An arginine in a loop of the target, a tail protein from a viral metagenome, stood out at this site: the starting antibody Fv met it with both acidic and basic side chains.

Target sequence: MVKSVERRYGWETTSFRNKEGVLHNTRGPAIKTDYGGGQWDRTWYASGLRHRAGGPAEENSDGRQWWYTHGKLHRTDGPAVTFPEGNAVGHQFWIDGVPYTKEAFDLQAALMNLQIA

Starting Fv: VH: DVQLQESGPSLVKPSQTLSLTCSVTGDSINAFEWSWIRKFPGNRLEYMGYVNNEDGALYNPSLKSRISITRDTSKNQYYLDLNSVTTEDTATYYCANDRLDYWGQGTLVTVSA VL: DIVLTQSPATLSVTPGNSVSLSCRASQSIGSSLHWYQQKSHESPRLLIKAAKFRLSGIPSRFSGSGSGTDFTLSINSVETEDFGMYFCQQNYVTHWTFGGGTKLEIK

Predicted structure:
């Protein structure tokens, strides 16, 4: 795993790549940027695809959180796309890259959880 | 340093498929996810969609029934196919990476009978 | 869709003067707003990322401010090479959108 650090006007980006040269980190975000002043972005990748088990694979200091599994928006225990409290944009529900209404999501997630069990 | 260059026809007839190629040099196509953007006459920009490293794509909903973005890692290229074009698809088409900080030079495609 | 409304549509300025360009989002997008410059016959160039952070190589006369719904690109002491189109863009939701643009032209 290769770490790279790049500094620009008042910000720093750290990236981690595997030996094939694609973004990859199993122990943390594969790319993270610190803009200073408490502003930041973090993104998790596994073998070049956005991915994180047990958490959002894309998040920032504004509180935006997007969940991915193997490059696809995905979450079965809640919305895959969430926003800070008080935002007018509603949360979004995605399973395996397919968007769902809340109602359709609840049915689909229940079916998938029964199949896993 | 990453370089992108669009190529394809400058004229397409209505109802045909608009097909463009983006050639990537200076890095592997696997290093990024890749986008298509177009600029209409009158300077309006539209994000068309992107393709990821497993050939999954996310498309602009207004184009979803007509658009395909694909890639060929052996040629280090990715592609735009836009079906059933009309004169309203006349635009300059740009390829770009997923962060929109590397852009091609753009190619004007005119849709005319 | 998140609509980005840029104003004014055209801004005429004498070089040396300062200007402010507005971008207003139809809903809060936090700081997920980016500014691009496009000169005639060129590709868009990213100027400002995340509302206020200049990219490497962008002159210090460019600055961005705002969060939520109201964003401003400021150019202090406009130079002749600054004339062209300016676009804002949001990546807050999955469907990315651009503003309608502001044309900066010589008065």
């Amino acid at each position: 795993m290769v770490k790279s650090v790049e500094r620009r006007y008042g910000w720093e980006t750290t990236s981690f790549r595997n030996k094939e040269g694609v973004l990859h980190n199993t122990r943390g975000p594969a790319i993270k940027t610190d803009y200073g002043g408490g502003q930041w972005d973090r993104t998790w990748y596994a073998s070049g695809l956005r991915h994180r088990a047990g958490g959002p694979a894309e998040e920032n200091s504004d509180g935006r959180q997007w969940w991915y599994t193997h490059g696809k928006l995905h979450r079965t225990d809640g919305p895959a796309v969430t926003f800070p409290e008080g935002n007018a944009v509603g949360h979004q529900f995605w399973i395996d890259g397919v968007p769902y209404t809340k109602e359709a999501f609840d049915l689909q997630a229940a079916l998938m959880n029964l199949q896993i069990a | 340093d990453v370089q992108l260059q669009e190529s394809g026809p400058s004229l397409v007839k209505p109802s045909q498929t608009l097909s463009l190629t983006c050639s990537v040099t200076g890095d592997s196509i696997n290093a990024f996810e890749w986008s298509w953007i177009r600029k209409f006459p009158g300077n309006r920009l539209e994000y068309m969609g992107y393709v990821n490293n497993e050939d999954g794509a996310l498309y602009n909903p207004s184009l979803k029934s007509r658009i395909s973005i694909t890639r060929d890692t052996s040629k280090n290229q990715y592609y735009l196919d836009l079906n059933s074009v009309t004169t309203e698809d006349t635009a300059t088409y740009y390829c770009a990476n997923d962060r929109l900080d590397y852009w091609g030079q753009g190619t004007l495609v005119t849709v005319s009978a | 869709d998140i609509v980005l409304t840029q104003s004014p549509a055209t801004l005429s300025v004498t070089p040396g003067n300062s200007v402010s360009l507005s971008c207003r989002a139809s809903q809060s997008i936090g700081s997920s707003l980016h500014w691009y410059q496009q000169k005639s016959h060129e590709s868009p160039r990213l100027l400002i990322k995340a509302a206020k952070f200049r990219l490497s190589g962008i002159p210090s006369r460019f600055s961005g401010s705002g969060s939520g719904t109201d964003f401003t690109l400021s150019i202090n002491s406009v130079e002749t090479e600054d004339f062209g189109m300016y676009f804002c863009q949001q990546n807050y939701v999955t469907h990315w959108t651009f503003g309608g643009g502001t044309k900066l032209e010589i008065k």

All structures and shifts in binding described here were computed, and none was checked by experiment. Binder residues are marked VH or VL and numbered sequentially along each chain. Each variant was built on the template, the best design up to that point.

## VH tyrosine 102 to tryptophan

Where VH tyrosine 102 was changed to tryptophan, predicted affinity slipped. This CDR-H3 tyrosine had no steady contact with the target, and the variant could not be placed reliably, so contacts did not explain the loss.

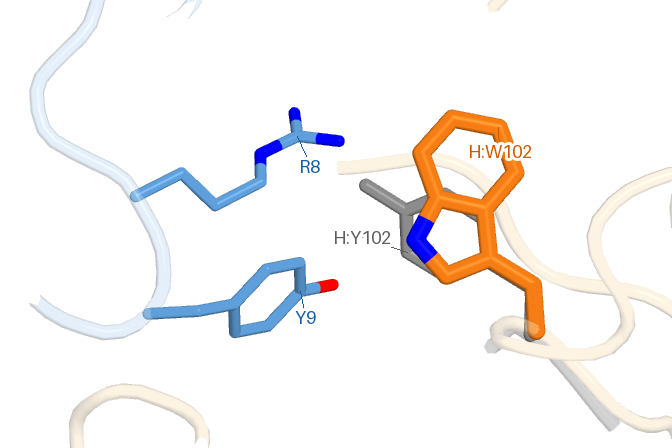
VH tyrosine 102 (gray) to tryptophan (orange), with target Arg8 and Tyr9 (blue). These views use one predicted model apiece and draw its polar contacts as dashes; the description keeps to bonds found in a majority of the models.

## VL tyrosine 92 to serine

The VL tyrosine 92 to serine variant was modelled as a worse binder than the template. In CDR-L3, the tyrosine had rested against target Arg64, Phe83 and Asn87 and hydrogen-bonded to Asn87. The new pose was uncertain, but serine was probably too short to cover that patch.

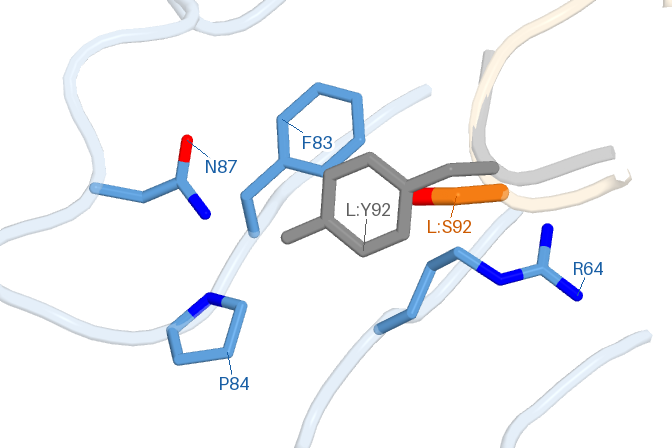
VL tyrosine 92 to serine, overlaid on the template's pose, with target Arg64, Phe83 and Asn87.

## VL tyrosine 92 to phenylalanine

With VL tyrosine 92 changed to phenylalanine, the target was predicted to be engaged less well than by the template. No dependable pose emerged. Phenylalanine kept the ring and serine had kept a hydroxyl, which suggested that the position needed both, with the ring holding the hydroxyl within reach of target Asn87.

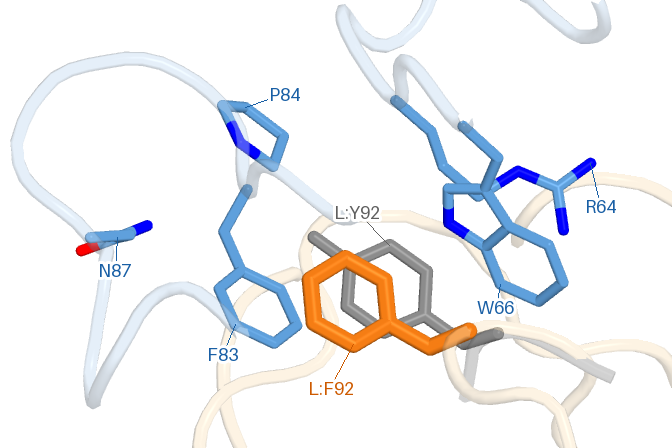
VL tyrosine 92 to phenylalanine, with target Arg64, Phe83 and Asn87.

## VL threonine 94 to tryptophan

For VL threonine 94 to tryptophan, the computed binding outlook was positive. Both side chains lay against target Trp66, but after the change its CDR-L3 neighbour VL Trp96 did too, while VL Tyr92 stopped packing against target Asn87. A broader aromatic surface plausibly suited the target's indole ring better than a small polar group did. This variant became the template.

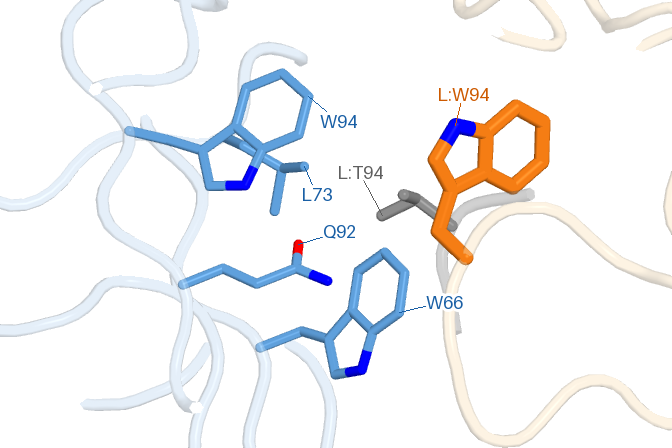
VL threonine 94 to tryptophan, with the target's Trp66, Leu73, Gln92 and Trp94.

## VL phenylalanine 53 to leucine

The predicted effect of VL phenylalanine 53 to leucine on binding was unfavorable. The CDR-L2 ring had sat against target Trp11, Tyr35 and Gln39. Leucine, smaller and not flat, may have filled this aromatic patch less well, though its placement was unresolved.

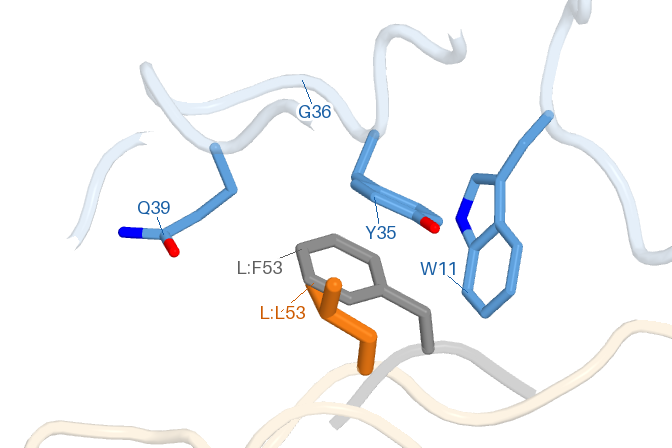
VL phenylalanine 53 to leucine, with target Trp11, Tyr35 and Gln39.

## VH phenylalanine 32 to leucine

Where VH phenylalanine 32 became leucine, computed affinity fell sharply. This CDR-H1 residue had made no consistent target contact, and the variant gave no trustworthy pose, leaving the large loss unexplained.

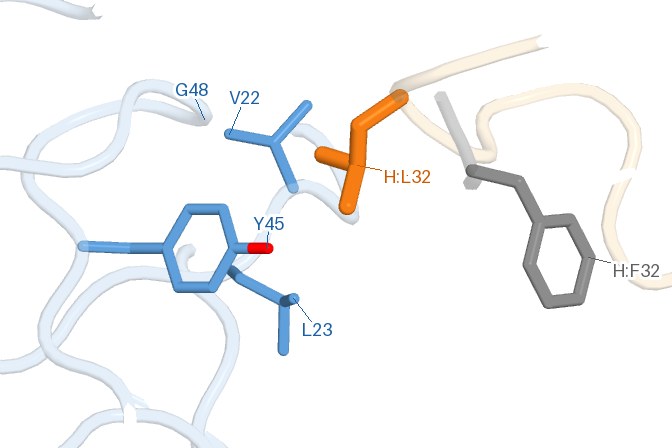
VH phenylalanine 32 to leucine, overlaid on the template's pose, with target Leu23 and Tyr45.

## VH tyrosine 102 to tryptophan, with VL Trp94

The VH tyrosine 102 to tryptophan variant again looked like a worse binder in the prediction. In this template the tyrosine hydrogen-bonded to target Arg8. Losing its hydroxyl may have mattered, but the new pose was unclear, and the same change had also hurt when that bond was absent.

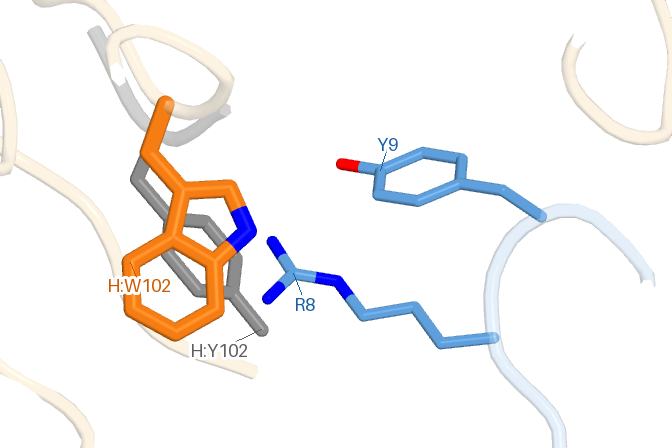
VH tyrosine 102 to tryptophan, with target Arg8 and Tyr9.

## VH tyrosine 102 and VL glycine 30

With VH tyrosine 102 to tryptophan and VL glycine 30 to serine in place, modelled engagement was far worse than the template's. The tyrosine had bonded to target Arg8, while the CDR-L1 glycine only grazed target Asp62. The drop exceeded that for tryptophan alone, suggesting an added cost from serine, but there was no reliable structure to show why.

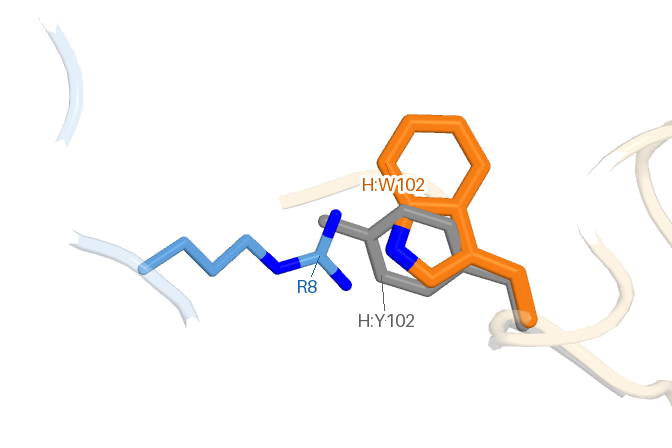
VH tyrosine 102 to tryptophan, overlaid on the template's pose, with target Arg8.

## VH asparagine 52 to aspartate

For VH asparagine 52 to aspartate, the predicted binding outlook was strongly negative. The CDR-H2 asparagine had touched target Leu49 and hydrogen-bonded to the backbone of target Gly71. The variant's pose was not settled, but aspartate cannot donate a hydrogen bond as an amide does, and its charge may have been unwelcome beside a backbone carbonyl.

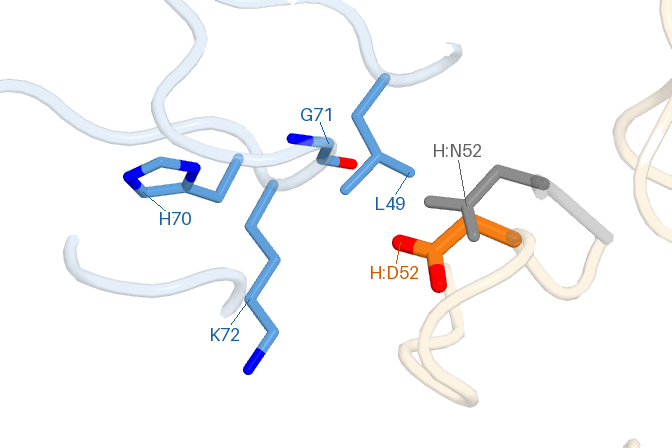
VH asparagine 52 to aspartate, with target Leu49 and Gly71.

## VL serine 56 to leucine

The computed effect of VL serine 56 to leucine on binding was about nil, and the template was kept. The CDR-L2 serine had nestled against target Arg8 and Tyr9, whereas leucine merely brushed Tyr9. The extra hydrophobic bulk apparently found nothing to fill.

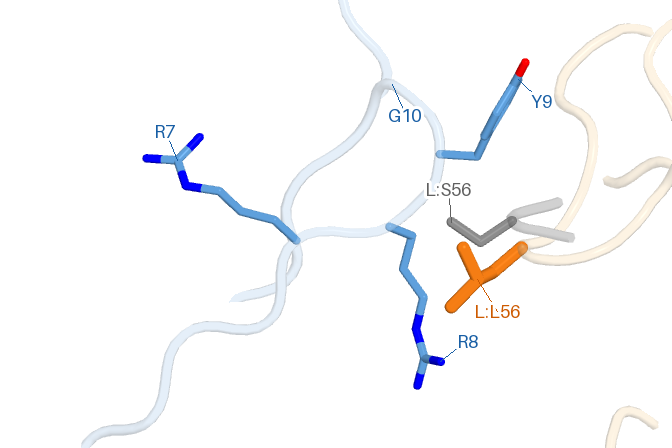
VL serine 56 to leucine, with target Arg8 and Tyr9.

## VH tyrosine 102 and VL phenylalanine 53

Where VH tyrosine 102 to tryptophan joined VL phenylalanine 53 to leucine, predicted affinity dropped steeply. The tyrosine had bonded to target Arg8, and the phenylalanine had met target Trp11, Tyr35 and Gln39. Each change had hurt alone, and their costs seemed to accumulate, although the complex could not be modelled with confidence.

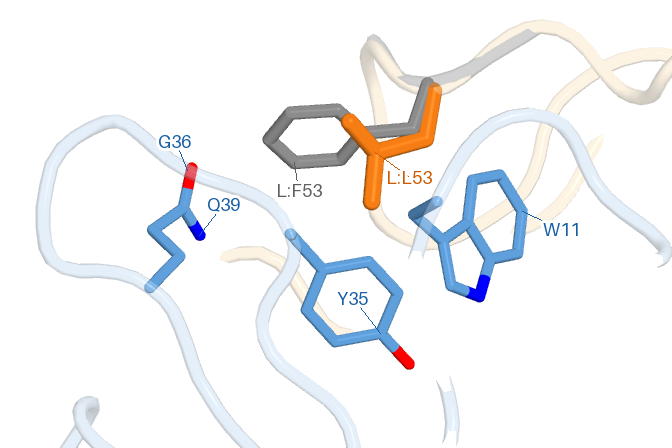
VL phenylalanine 53 to leucine, overlaid on the template's pose, with target Trp11, Tyr35 and Gln39.

## VH aspartate 98 to glutamate

The VH aspartate 98 to glutamate variant was modelled as neither a better nor a worse binder, so the template stood. Either acid formed a salt bridge from CDR-H3 to target Arg50, whose flexible side chain presumably accommodated the extra length.

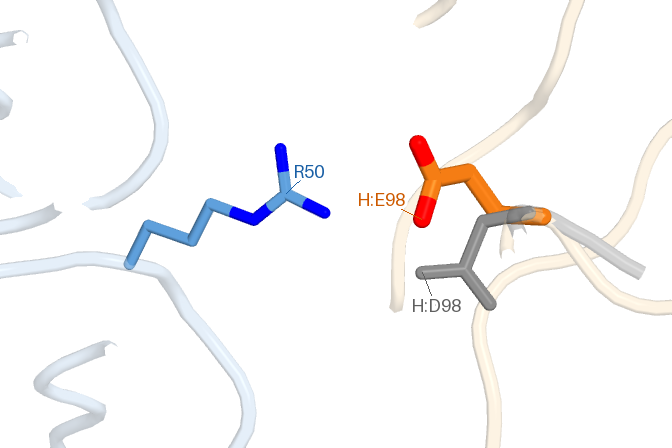
VH aspartate 98 to glutamate, with target Arg50.

## VH aspartate 98 and VL tryptophan 96

With VH aspartate 98 to isoleucine and VL tryptophan 96 to phenylalanine, the target was expected to be held less well than by the template. Isoleucine could not keep the salt bridge to target Arg50, and phenylalanine offered less surface to target Trp66. The pose was doubtful and neither change was tried alone, so the loss could not be assigned.

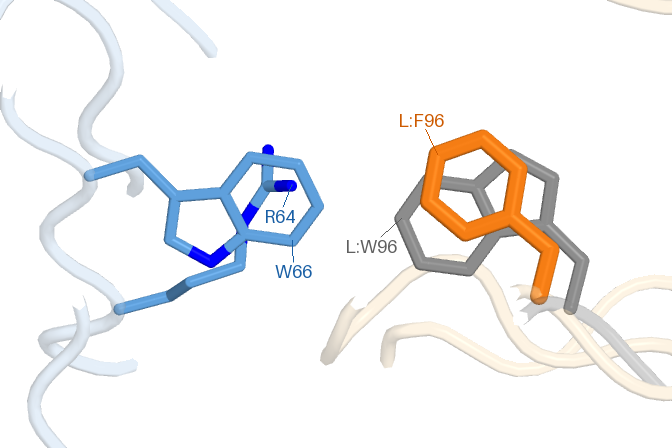
VL tryptophan 96 to phenylalanine, with target Arg64 and Trp66.

## VH aspartate 101 to tryptophan

For VH aspartate 101 to tryptophan, the modelled binding outlook was negative. This CDR-H3 aspartate had formed a salt bridge with target Arg8 and a hydrogen bond with target Tyr9. A bulky neutral ring probably could not replace that polar pairing, though where it sat remained uncertain.

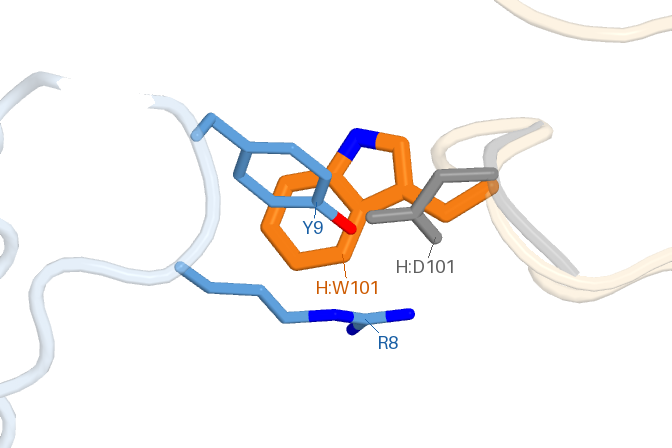
VH aspartate 101 to tryptophan, overlaid on the template's pose, with target Arg8 and Tyr9.

## VH phenylalanine 32 and VL phenylalanine 53

The predicted effect on binding of VH phenylalanine 32 to leucine together with VL phenylalanine 53 to leucine was highly favorable, and this variant became the template. The pose shifted. VH Leu32 settled against target Ile31 and Tyr45, whereas the phenylalanine had lacked a steady partner. VL Leu53 kept target Tyr35 and Gln39 but exchanged Trp11 for Gly36.

Elsewhere, VH Asp1 gained a salt bridge to target Arg8, and VH Asn30 gained a hydrogen bond to target Glu6 and packing against Thr13. The salt bridge from VH Asp98 to target Arg50 was lost, as were the hydrogen bonds from VH Asn53 to the target's Gly48 backbone and from the VL Ser31 backbone to target Asp62.

Each leucine alone had hurt the same template, so the gain belonged to the pair. Trimming both rings may have let the Fv reseat in a way that trimming either one did not.

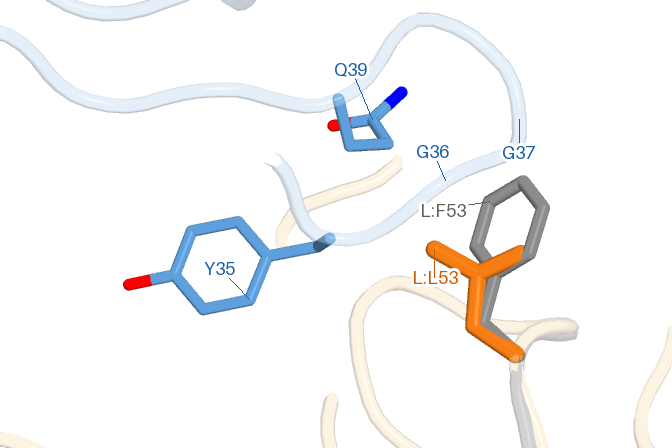
VL phenylalanine 53 to leucine, with the old binder overlaid on the new pose beside target Tyr35, Gly36 and Gln39.

## VH tyrosine 102 to tryptophan, with both leucines

Where VH tyrosine 102 was changed to tryptophan on this template, predicted affinity fell a long way. Tryptophan still lay against target Arg8 but hydrogen-bonded to Tyr9 instead of Arg8, and VH Glu54 lost its packing against target Arg50 and Gly71. In return, VH Leu32 reached target Leu23, VL Gln27 bonded to the target's Val89 backbone, and VH Glu33 no longer sat near the like-charged target Glu58. These gains evidently did not compensate. Since tryptophan hurt on every template, its bulk may have been the common problem.

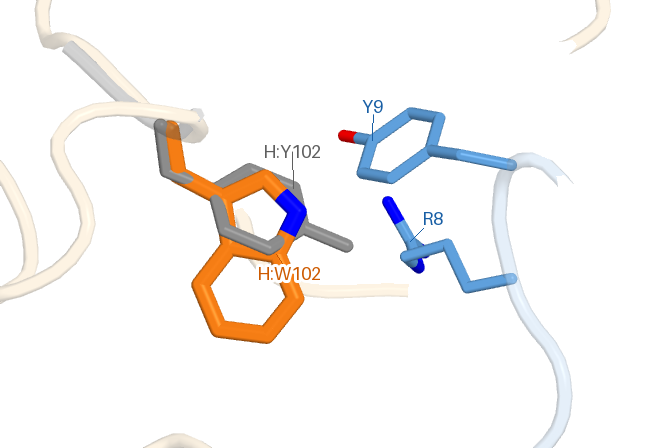
VH tyrosine 102 to tryptophan, with target Arg8 and Tyr9.

## What the predictions favored

The best design carried VL threonine 94 to tryptophan, VH phenylalanine 32 to leucine and VL phenylalanine 53 to leucine. It was predicted to bind far better than the starting Fv, with a confidently modelled interface.

Final Fv: VH: DVQLQESGPSLVKPSQTLSLTCSVTGDSINALEWSWIRKFPGNRLEYMGYVNNEDGALYNPSLKSRISITRDTSKNQYYLDLNSVTTEDTATYYCANDRLDYWGQGTLVTVSA VL: DIVLTQSPATLSVTPGNSVSLSCRASQSIGSSLHWYQQKSHESPRLLIKAAKLRLSGIPSRFSGSGSGTDFTLSINSVETEDFGMYFCQQNYVWHWTFGGGTKLEIK

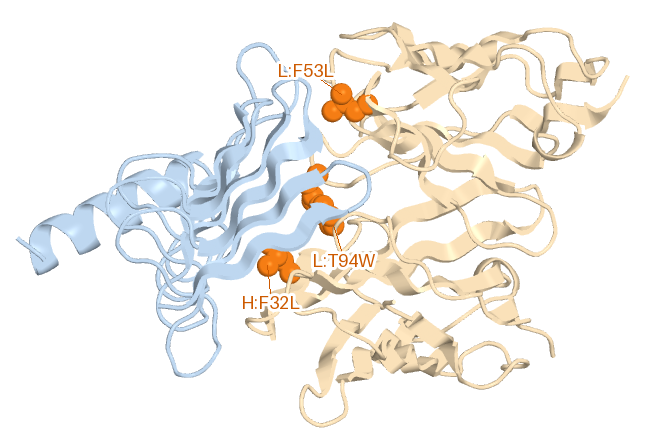
The final complex, with the target pale blue, the binder pale orange and the changed side chains as orange spheres.

The predictions favored aromatic side chains in CDR-L3: VL Tyr92 with its hydrogen bond to target Asn87, and VL Trp96 against target Arg64 and Trp66. VL Trp94 helped when introduced, though it was not among the final contacts. Leucines at VH 32 and VL 53 were favored only together. In the resulting pose, VH Arg99 and VL Leu46, Lys49 and Leu55 gathered around target Trp11, while VH Glu33 and Glu54 paired with target Arg50, though none of these was varied. Target Arg8 and Tyr9 were best served by the polar VH Asp101 and Tyr102, joined by VH Asp1.

Before the pose shifted, glutamate at VH 98 and leucine at VL 56 were tolerated without benefit. The predictions disfavored tryptophan at VH 101 or 102, aspartate at VH 52, and removing either the ring or the hydroxyl of VL Tyr92.